# Mutating a nanobody against a GntR-type domain

The target is an HTH gntR-type domain-containing protein.

Target sequence, possibly one domain of the full protein: MVPTEGNTVPPRYRYEQIADDLAERIASGEFAPGSKLPSRRELIEHYGVTEPVIDRAMQILRIKGITETLPGVGVFVAE

Starting nanobody, numbered sequentially along the chain: QVQLVESGGGLVQAGGSLRLSCAASGSISSNLTAGWYRQAPGKERELVAAITSGGRTEYADSVKGRFTISRDNAKNTVYLQMNSLKPEDTAVYYCNFGDYYGDYVYPGGPDYWGKGTPVTVSS

The predicted pose of the binder on its target:
Amino acid sequence: MVPTEGNTVPPRYRYEQIADDLAERIASGEFAPGSKLPSRRELIEHYGVTEPVIDRAMQILRIKGITETLPGVGVFVAE
Amino acid sequence: QVQLVESGGGLVQAGGSLRLSCAASGSISSNLTAGWYRQAPGKERELVAAITSGGRTEYADSVKGRFTISRDNAKNTVYLQMNSLKPEDTAVYYCNFGDYYGDYVYPGGPDYWGKGTPVTVSS
């Protein structure tokens, strides 16, 4: 759980929880820098959520610069 | 406002080379994936090559070994070195900077396209 700024710690949306979990798995070395992350379909299955939830989680990682995407190939851990 | 300015297209003999350039004017995020797409008359637009901000590349099978994509993040510019050109490479080439997931840009994310630069390869 990542604390929010301010006075409260509300429940986070599922896509935020997934983004944080993926970031932790990357930071722990489960996915090495430069390596390809599991596919969208694999992530949907793993987290038990819908495609839009995974897409939103992955957008967070990309905006933070944690991952980068090659069209038609996949999502990679940034170096 | 962001504008993409393509250059380097033209007419070339088969076996020849061209170098395409595409510079973004204005402020863009340096972490966008850049790419070159092409569309021949009567055909669907296809990805030719893509490059991430970190330098990872992908190429269409038809151009592997002949084309090289590169970028200069400081100048927000993407390049396509096209060697050993064939008549089949004749198309309008478009540059793109986008916030991708899979084959598509994230909903509401940046997706910038150039106007296209024609390339004609004569036999």

All structures and binding outcomes here were computed from predicted interfaces, and none was measured.

1. I51A, in CDR2, was predicted to be neutral. The starting design could not be placed reliably on the target, so there were no earlier contacts to compare. The smaller Ala51 made no consistent contact with the target, and the starting design remained the reference.

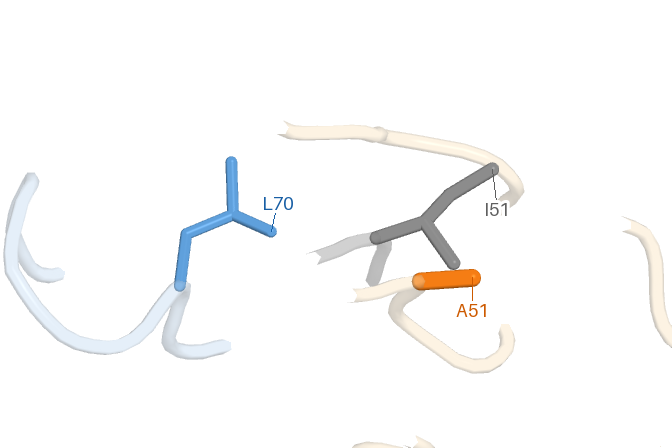
I51A near the target's Leu70, with the old side chain in gray, the new one in orange and target residues in blue. Each close-up shows one of several predicted models, with close polar atoms joined by dashes; the discussion ignores those that don't recur across predictions.

2. The double mutation E58K/D103E had a positive predicted effect. The nanobody now had a credible pose, in which Lys58 of CDR2 lay against the target's Leu70 and Val73 and hydrogen-bonded to the backbone of Pro71. Lysine suits such a spot, with a greasy stem for nonpolar neighbors and an amine for a carbonyl. Glu103 of CDR3 only grazed the target's Pro71 and Gly72. Neither mutation was tested alone, and both were carried into the new reference.

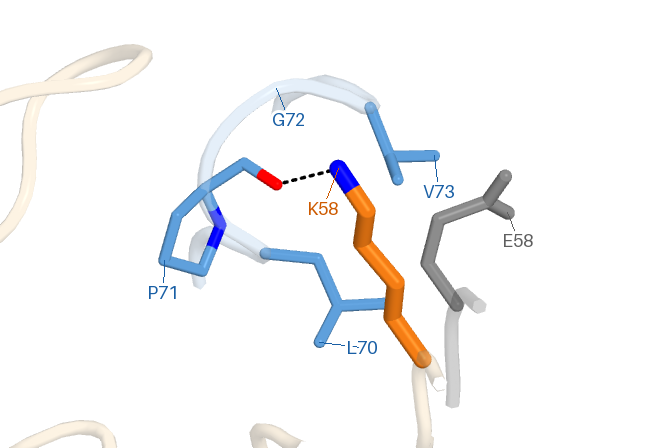
E58K with the target's Leu70, Pro71, Gly72 and Val73.

3. Y100F, in CDR3, was disfavored by the calculation. Tyr100 had rested against the target's Thr69 and Pro71 while its backbone hydrogen-bonded to Arg62 and Thr69. With phenylalanine, the pose became uncertain. Only a hydroxyl was removed, and those hydrogen bonds did not use it, so the contacts leave this result unexplained.

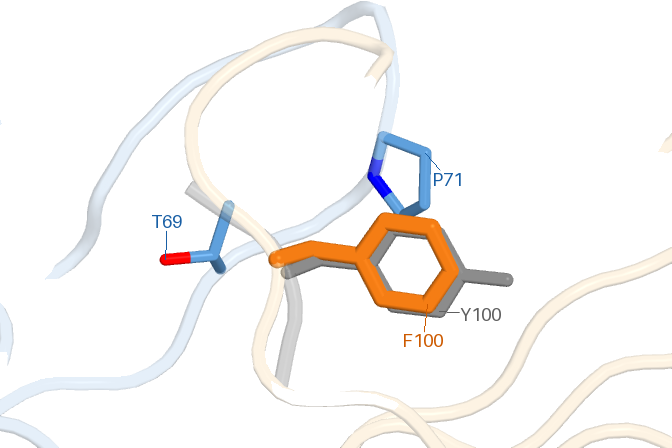
Y100F beside the target's Thr69 and Pro71.

4. Y101D/Y106I was predicted to be strongly deleterious. In the reference, these CDR3 tyrosines covered a helical part of the target, Tyr101 against Arg40 and Asp55, and Tyr106 against Asp55 and Gln59. The variant had no dependable pose. Losing both broad rings probably cost packing, and Asp101 may have been repelled by the target's Asp55, but the two mutations could not be judged separately.

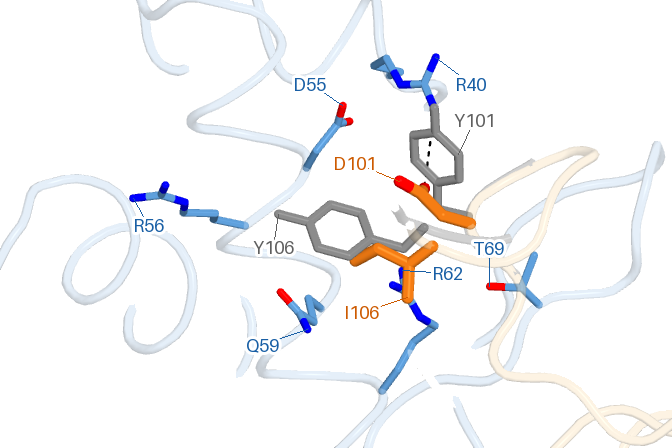
Y101D/Y106I with target residues including Arg40, Asp55 and Gln59.

5. For D99Y, the predicted effect was strongly negative. Asp99 in CDR3 had formed a salt bridge with the target's Arg62, and with tyrosine there the nanobody no longer settled into a clear position. A bulky, neutral ring cannot replace that charge pairing, which suggests that an acid facing Arg62 helped anchor the loop.

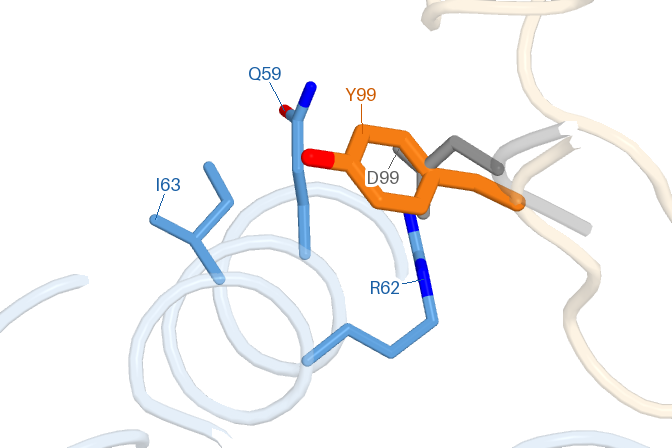
D99Y near the target's Gln59, Arg62 and Ile63.

6. The calculation disfavored N31G/G54R. Asn31 in CDR1 had hydrogen-bonded to the backbone of the target's Arg62, and the backbone of Gly54 in CDR2 had bonded to the target's Glu68. The variant could not be placed with confidence. Arginine might seem a good partner for Glu68, but glycine allows backbone shapes that other residues resist. Either mutation, or both, could have been responsible.

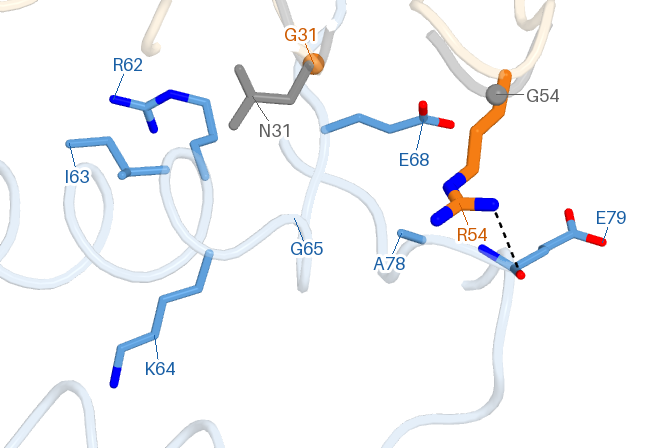
N31G/G54R with target residues including Arg62, Gly65, Glu68 and Glu79.

7. S29D, in CDR1, was predicted to be beneficial. Ser29 had made no lasting contact, whereas Asp29 formed a salt bridge with the target's Arg62, joining the nanobody's Asp99 at that positive charge. Nearby contacts shifted: Asp99 gained a hydrogen bond to the target's Gln59, and Tyr101 reached Met58 and Val75, while Asn31 and the Tyr100 backbone lost their hydrogen bonds to Arg62. The new charge pair and packing apparently outweighed those losses, and this variant became the reference.

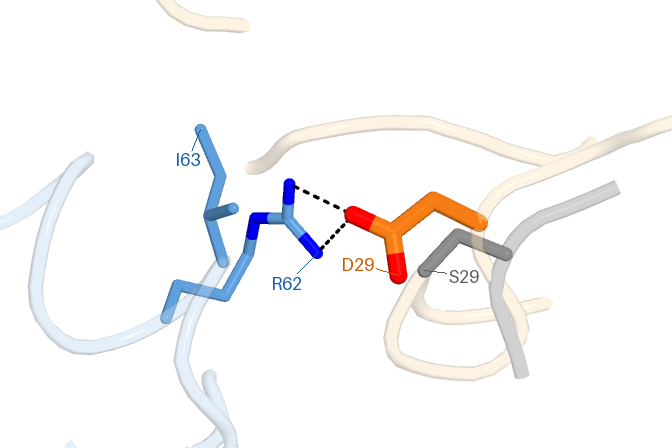
S29D alongside the target's Arg62 and Ile63.

8. A50D was predicted to be very harmful. Ala50 in CDR2 sat against the target's Pro71, and Asp50 kept that contact. The likely problem was chemical: a carboxylate pressed against a nonpolar proline ring gives up surrounding water without gaining a charged partner.

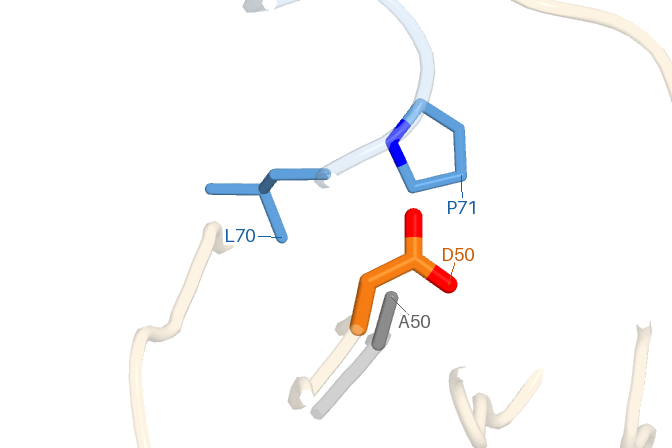
A50D next to the target's Leu70 and Pro71.

9. A50I had a negative predicted effect. Isoleucine extended the alanine's contact with the target's Pro71 to Leu70, and the nanobody's Arg56 gained contact with the target's Gly34. However, Lys58 lost its hydrogen bond to the Pro71 backbone. Extra bulk may have disturbed a close fit, so position 50 seemed to need a side chain that was small as well as nonpolar.

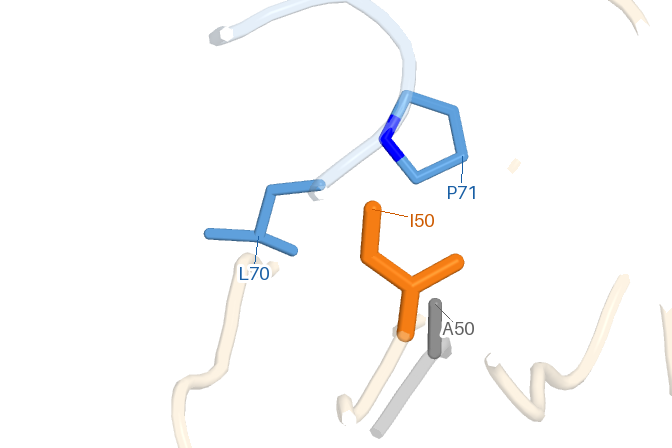
A50I next to the target's Leu70 and Pro71.

10. Y100V was predicted to be deleterious. Like tyrosine, valine touched the target's Thr69 and Pro71 and kept the backbone hydrogen bond to Thr69, but the nanobody's Thr33 lost contact with Pro71. Since phenylalanine had also fared worse, nonpolar bulk alone was evidently not enough. The complete tyrosine side chain may help hold the surrounding loops in place.

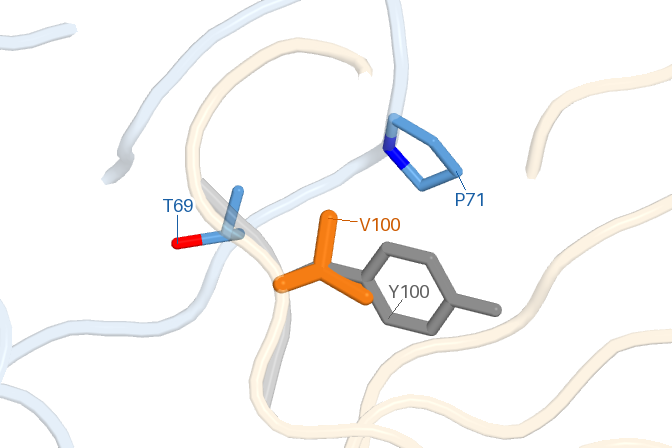
Y100V beside the target's Thr69 and Pro71.

11. L32A, in CDR1, was heavily disfavored by the calculation. Leu32 only brushed the target's Arg62, yet shortening it left the nanobody without a reliable pose. So slight a contact does not account for the result. The leucine may instead support the shape of the nanobody's own loops.

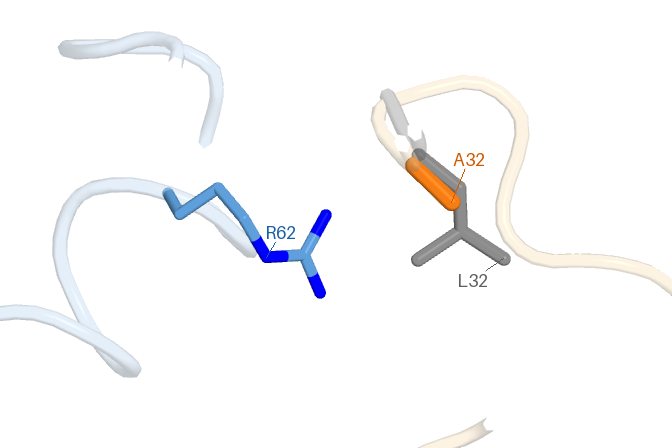
L32A near the target's Arg62.

12. N31G on its own was predicted to be strongly beneficial. In this reference, Asn31 merely skimmed the target's Arg62, Ile63, Lys64 and Gly65. Gly31 kept a faint contact with Arg62, and the nanobody's Asp99 lost some packing there while retaining its salt bridge. No new contact explains the gain, but glycine may have relieved crowding or let CDR1 bend more comfortably. The result cast suspicion on G54R in variant 6, although that variant also lacked Asp29. N31G was carried into the new reference.

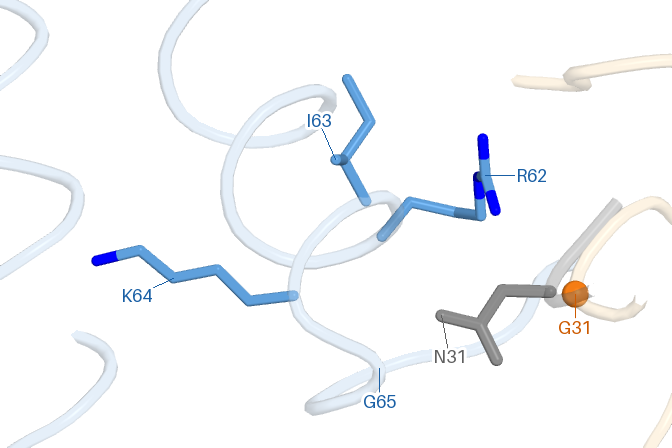
N31G with the target's Arg62, Ile63, Lys64 and Gly65.

13. T57V, in CDR2, was predicted to be harmless, with no real gain either. Threonine and valine are similar in shape, and each made only glancing contact with the target's Leu70. Exchanging a hydroxyl for a methyl apparently mattered little at this edge of the interface, and the reference kept Thr57.

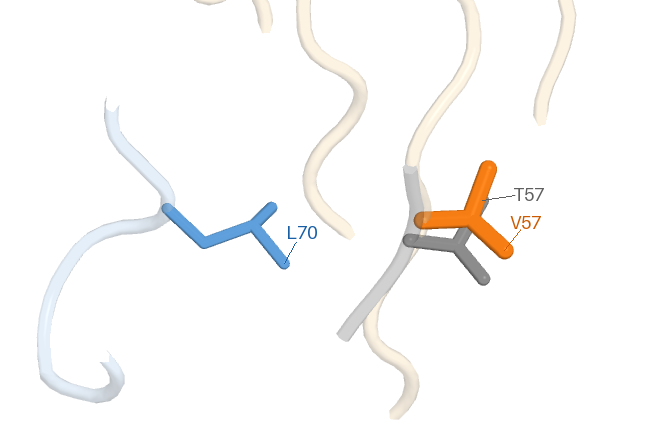
T57V near the target's Leu70.

14. The predicted effect of Y101W was negative. Tyr101 had nestled among the target's Arg40, Ile54, Asp55, Met58 and Val75. Tryptophan retained most of this packing and added a hydrogen bond to Asp55, but lost contact with Ile54. The wider, rigid ring may have fitted less well, and the added bond did not make up the difference.

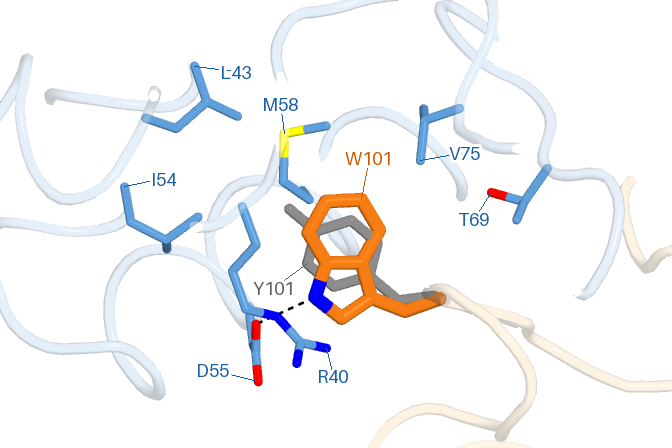
Y101W among target residues including Arg40, Ile54, Asp55, Met58 and Val75.

15. Y101P was predicted to be severely deleterious. Of the target residues that the tyrosine had touched, proline reached only Asp55. Other parts of CDR3 suffered too: Gly102 lost its backbone hydrogen bond with the target's Gly72, and Tyr106 lost its bond to the Gln59 backbone. Proline probably both left the site underfilled and forced the loop into a less suitable shape.

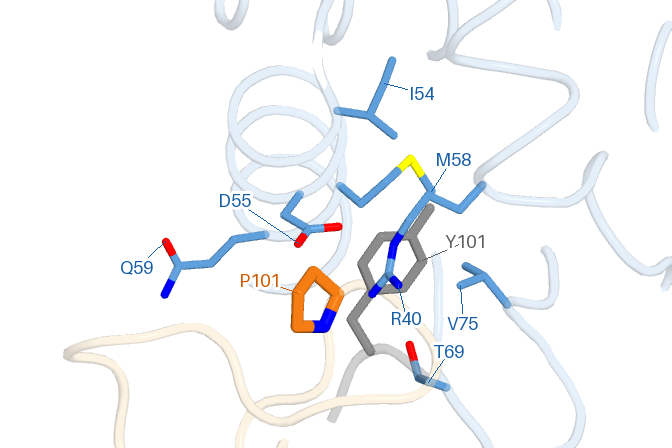
Y101P among target residues including Arg40, Asp55, Met58 and Gln59.

16. G31Q was disfavored by the calculation. Where Gly31 had made just a light contact with the target's Arg62, glutamine hydrogen-bonded to the backbone of Gly65. That bond does not explain a poorer result. With glycine now ahead of both asparagine and glutamine, room or backbone freedom seemed to be worth more here than a polar contact.

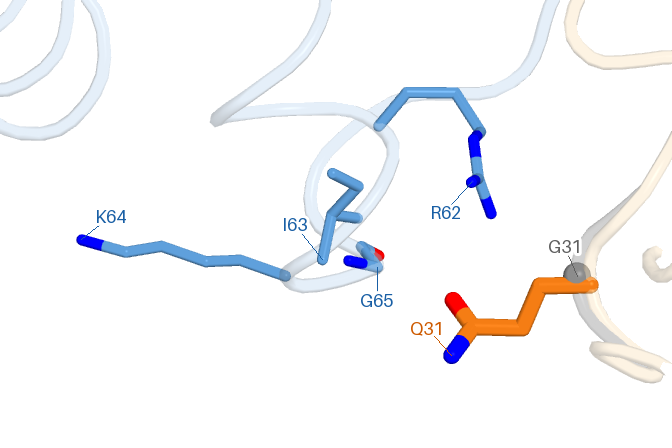
G31Q with the target's Arg62, Ile63, Lys64 and Gly65.

17. D29S/G31I had a large negative predicted effect. Ser29 gave up the salt bridge to the target's Arg62 and found no stable substitute. Ile31 pressed against the target's Arg62 and Ile63, where glycine had hardly made contact, and the nanobody's Tyr106 lost its hydrogen bond to the Gln59 backbone. The pair removed two residues that had each been favored earlier, so both changes plausibly contributed, in unknown shares.

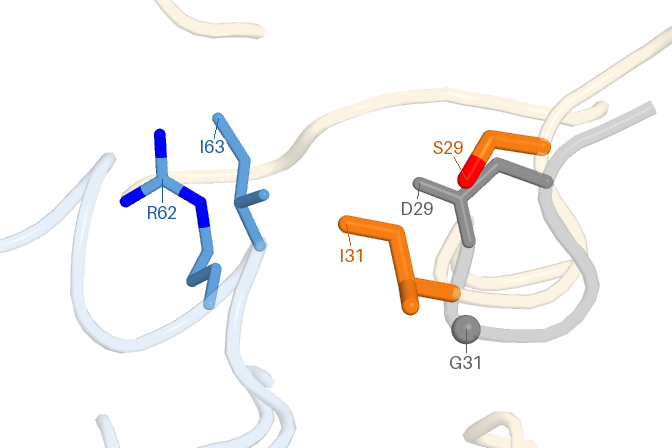
D29S/G31I near the target's Arg62 and Ile63.

18. L32A/E103G was predicted to be highly harmful. Both positions stayed marginal to the interface, with Ala32 grazing the target's Arg62 and Gly103 grazing Gly72, as their predecessors had. Elsewhere, Asp99 gained packing against the target's Arg62 and Tyr101 bonded to the Arg40 backbone, while Tyr106 lost its bond to the Gln59 backbone. These shifts do not clearly explain so large a drop. L32A alone had been costly in variant 11, making it a likely contributor, but E103G was never isolated.

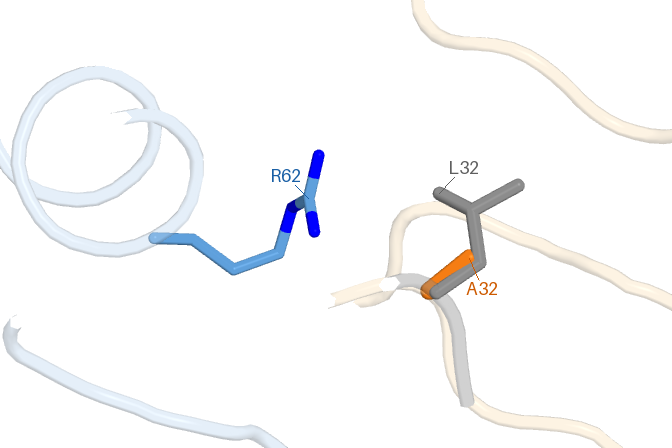
L32A, one of this variant's mutations, near the target's Arg62.

19. Y101R was favored by the calculation. Arginine gave up the tyrosine's contacts with the target's Ile54, Met58 and Val75, but formed salt bridges with Glu51 and Asp55. It still lay against the target's Arg40, now with like charges close together, and the nanobody's Gly102 lost its backbone hydrogen bond with Gly72. Pairing a long, flexible, positive side chain with the acidic patch appears to have outweighed these costs. This variant became the reference.

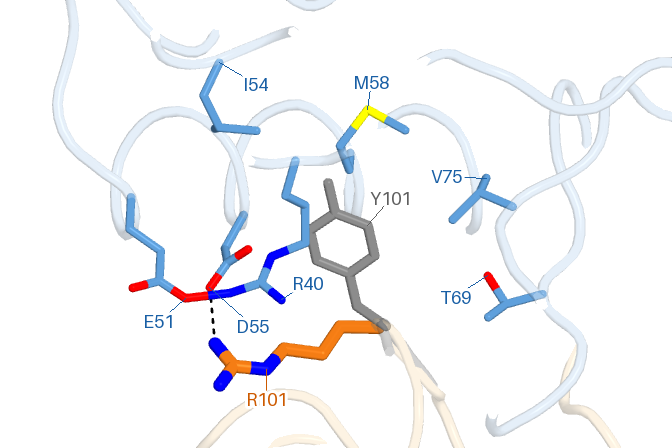
Y101R among target residues including Arg40, Glu51, Asp55 and Met58.

The best design overall was variant 19, carrying S29D/N31G/E58K/Y101R/D103E. It had a confidently modelled interface and was very strongly favored over the starting nanobody.

Final sequence: QVQLVESGGGLVQAGGSLRLSCAASGSIDSGLTAGWYRQAPGKERELVAAITSGGRTKYADSVKGRFTISRDNAKNTVYLQMNSLKPEDTAVYYCNFGDYRGEYVYPGGPDYWGKGTPVTVSS

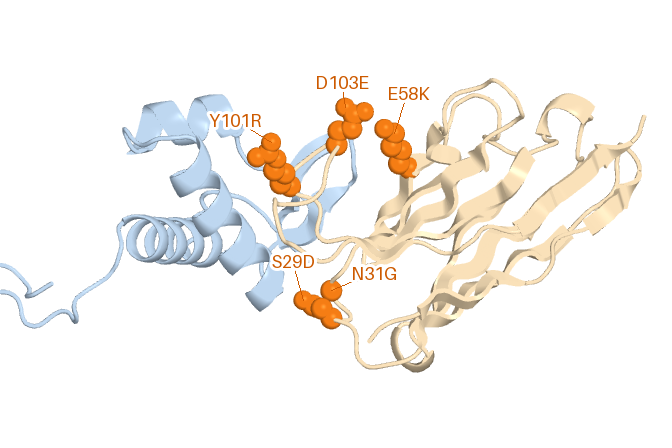
The final complex, with the target in pale blue, the nanobody in pale orange and side chains that differ from the start as orange spheres.

Against this target's helical surface, the predictions favor matched charges. The target's Arg62 calls for acids, supplied by the nanobody's Asp29 and Asp99, with Asp99 also bonding to Gln59. The target's Glu51 and Asp55 are best met by arginine at nanobody position 101, which did better than tyrosine, itself ahead of tryptophan and proline. The nanobody's Tyr106 adds cover over Asp55 and Gln59, though it was never changed alone.

Along the target's Glu68 to Val73 stretch, the predictions favor a close fit with hydrogen bonds to the backbone. The nanobody's small Ala50, Thr33 and Tyr100 gather around Pro71, with the latter two bonding to Thr69. Lys58, introduced together with Glu103, spans the target's Leu70 and Val73 and bonds to the Pro71 backbone. In the final model, the nanobody's Thr52 and the Gly54 backbone hydrogen-bond to the target's Glu68, while Arg56 pairs with Glu68 and Glu79 and lies against Gly34, Leu70 and Phe76. The individual contributions of Thr33, Thr52, Gly54 and Arg56 were not isolated.

The predictions also favor glycine at nanobody position 31 and leucine at 32, although both scarcely touch the target. They argue against charge or bulk at 50, replacing Asp99 or Tyr100, proline at 101, a side chain at 31 and shortening Leu32. An added contact was not enough to make a variant better: Ile50, Trp101 and Gln31 each gained one and were still disfavored.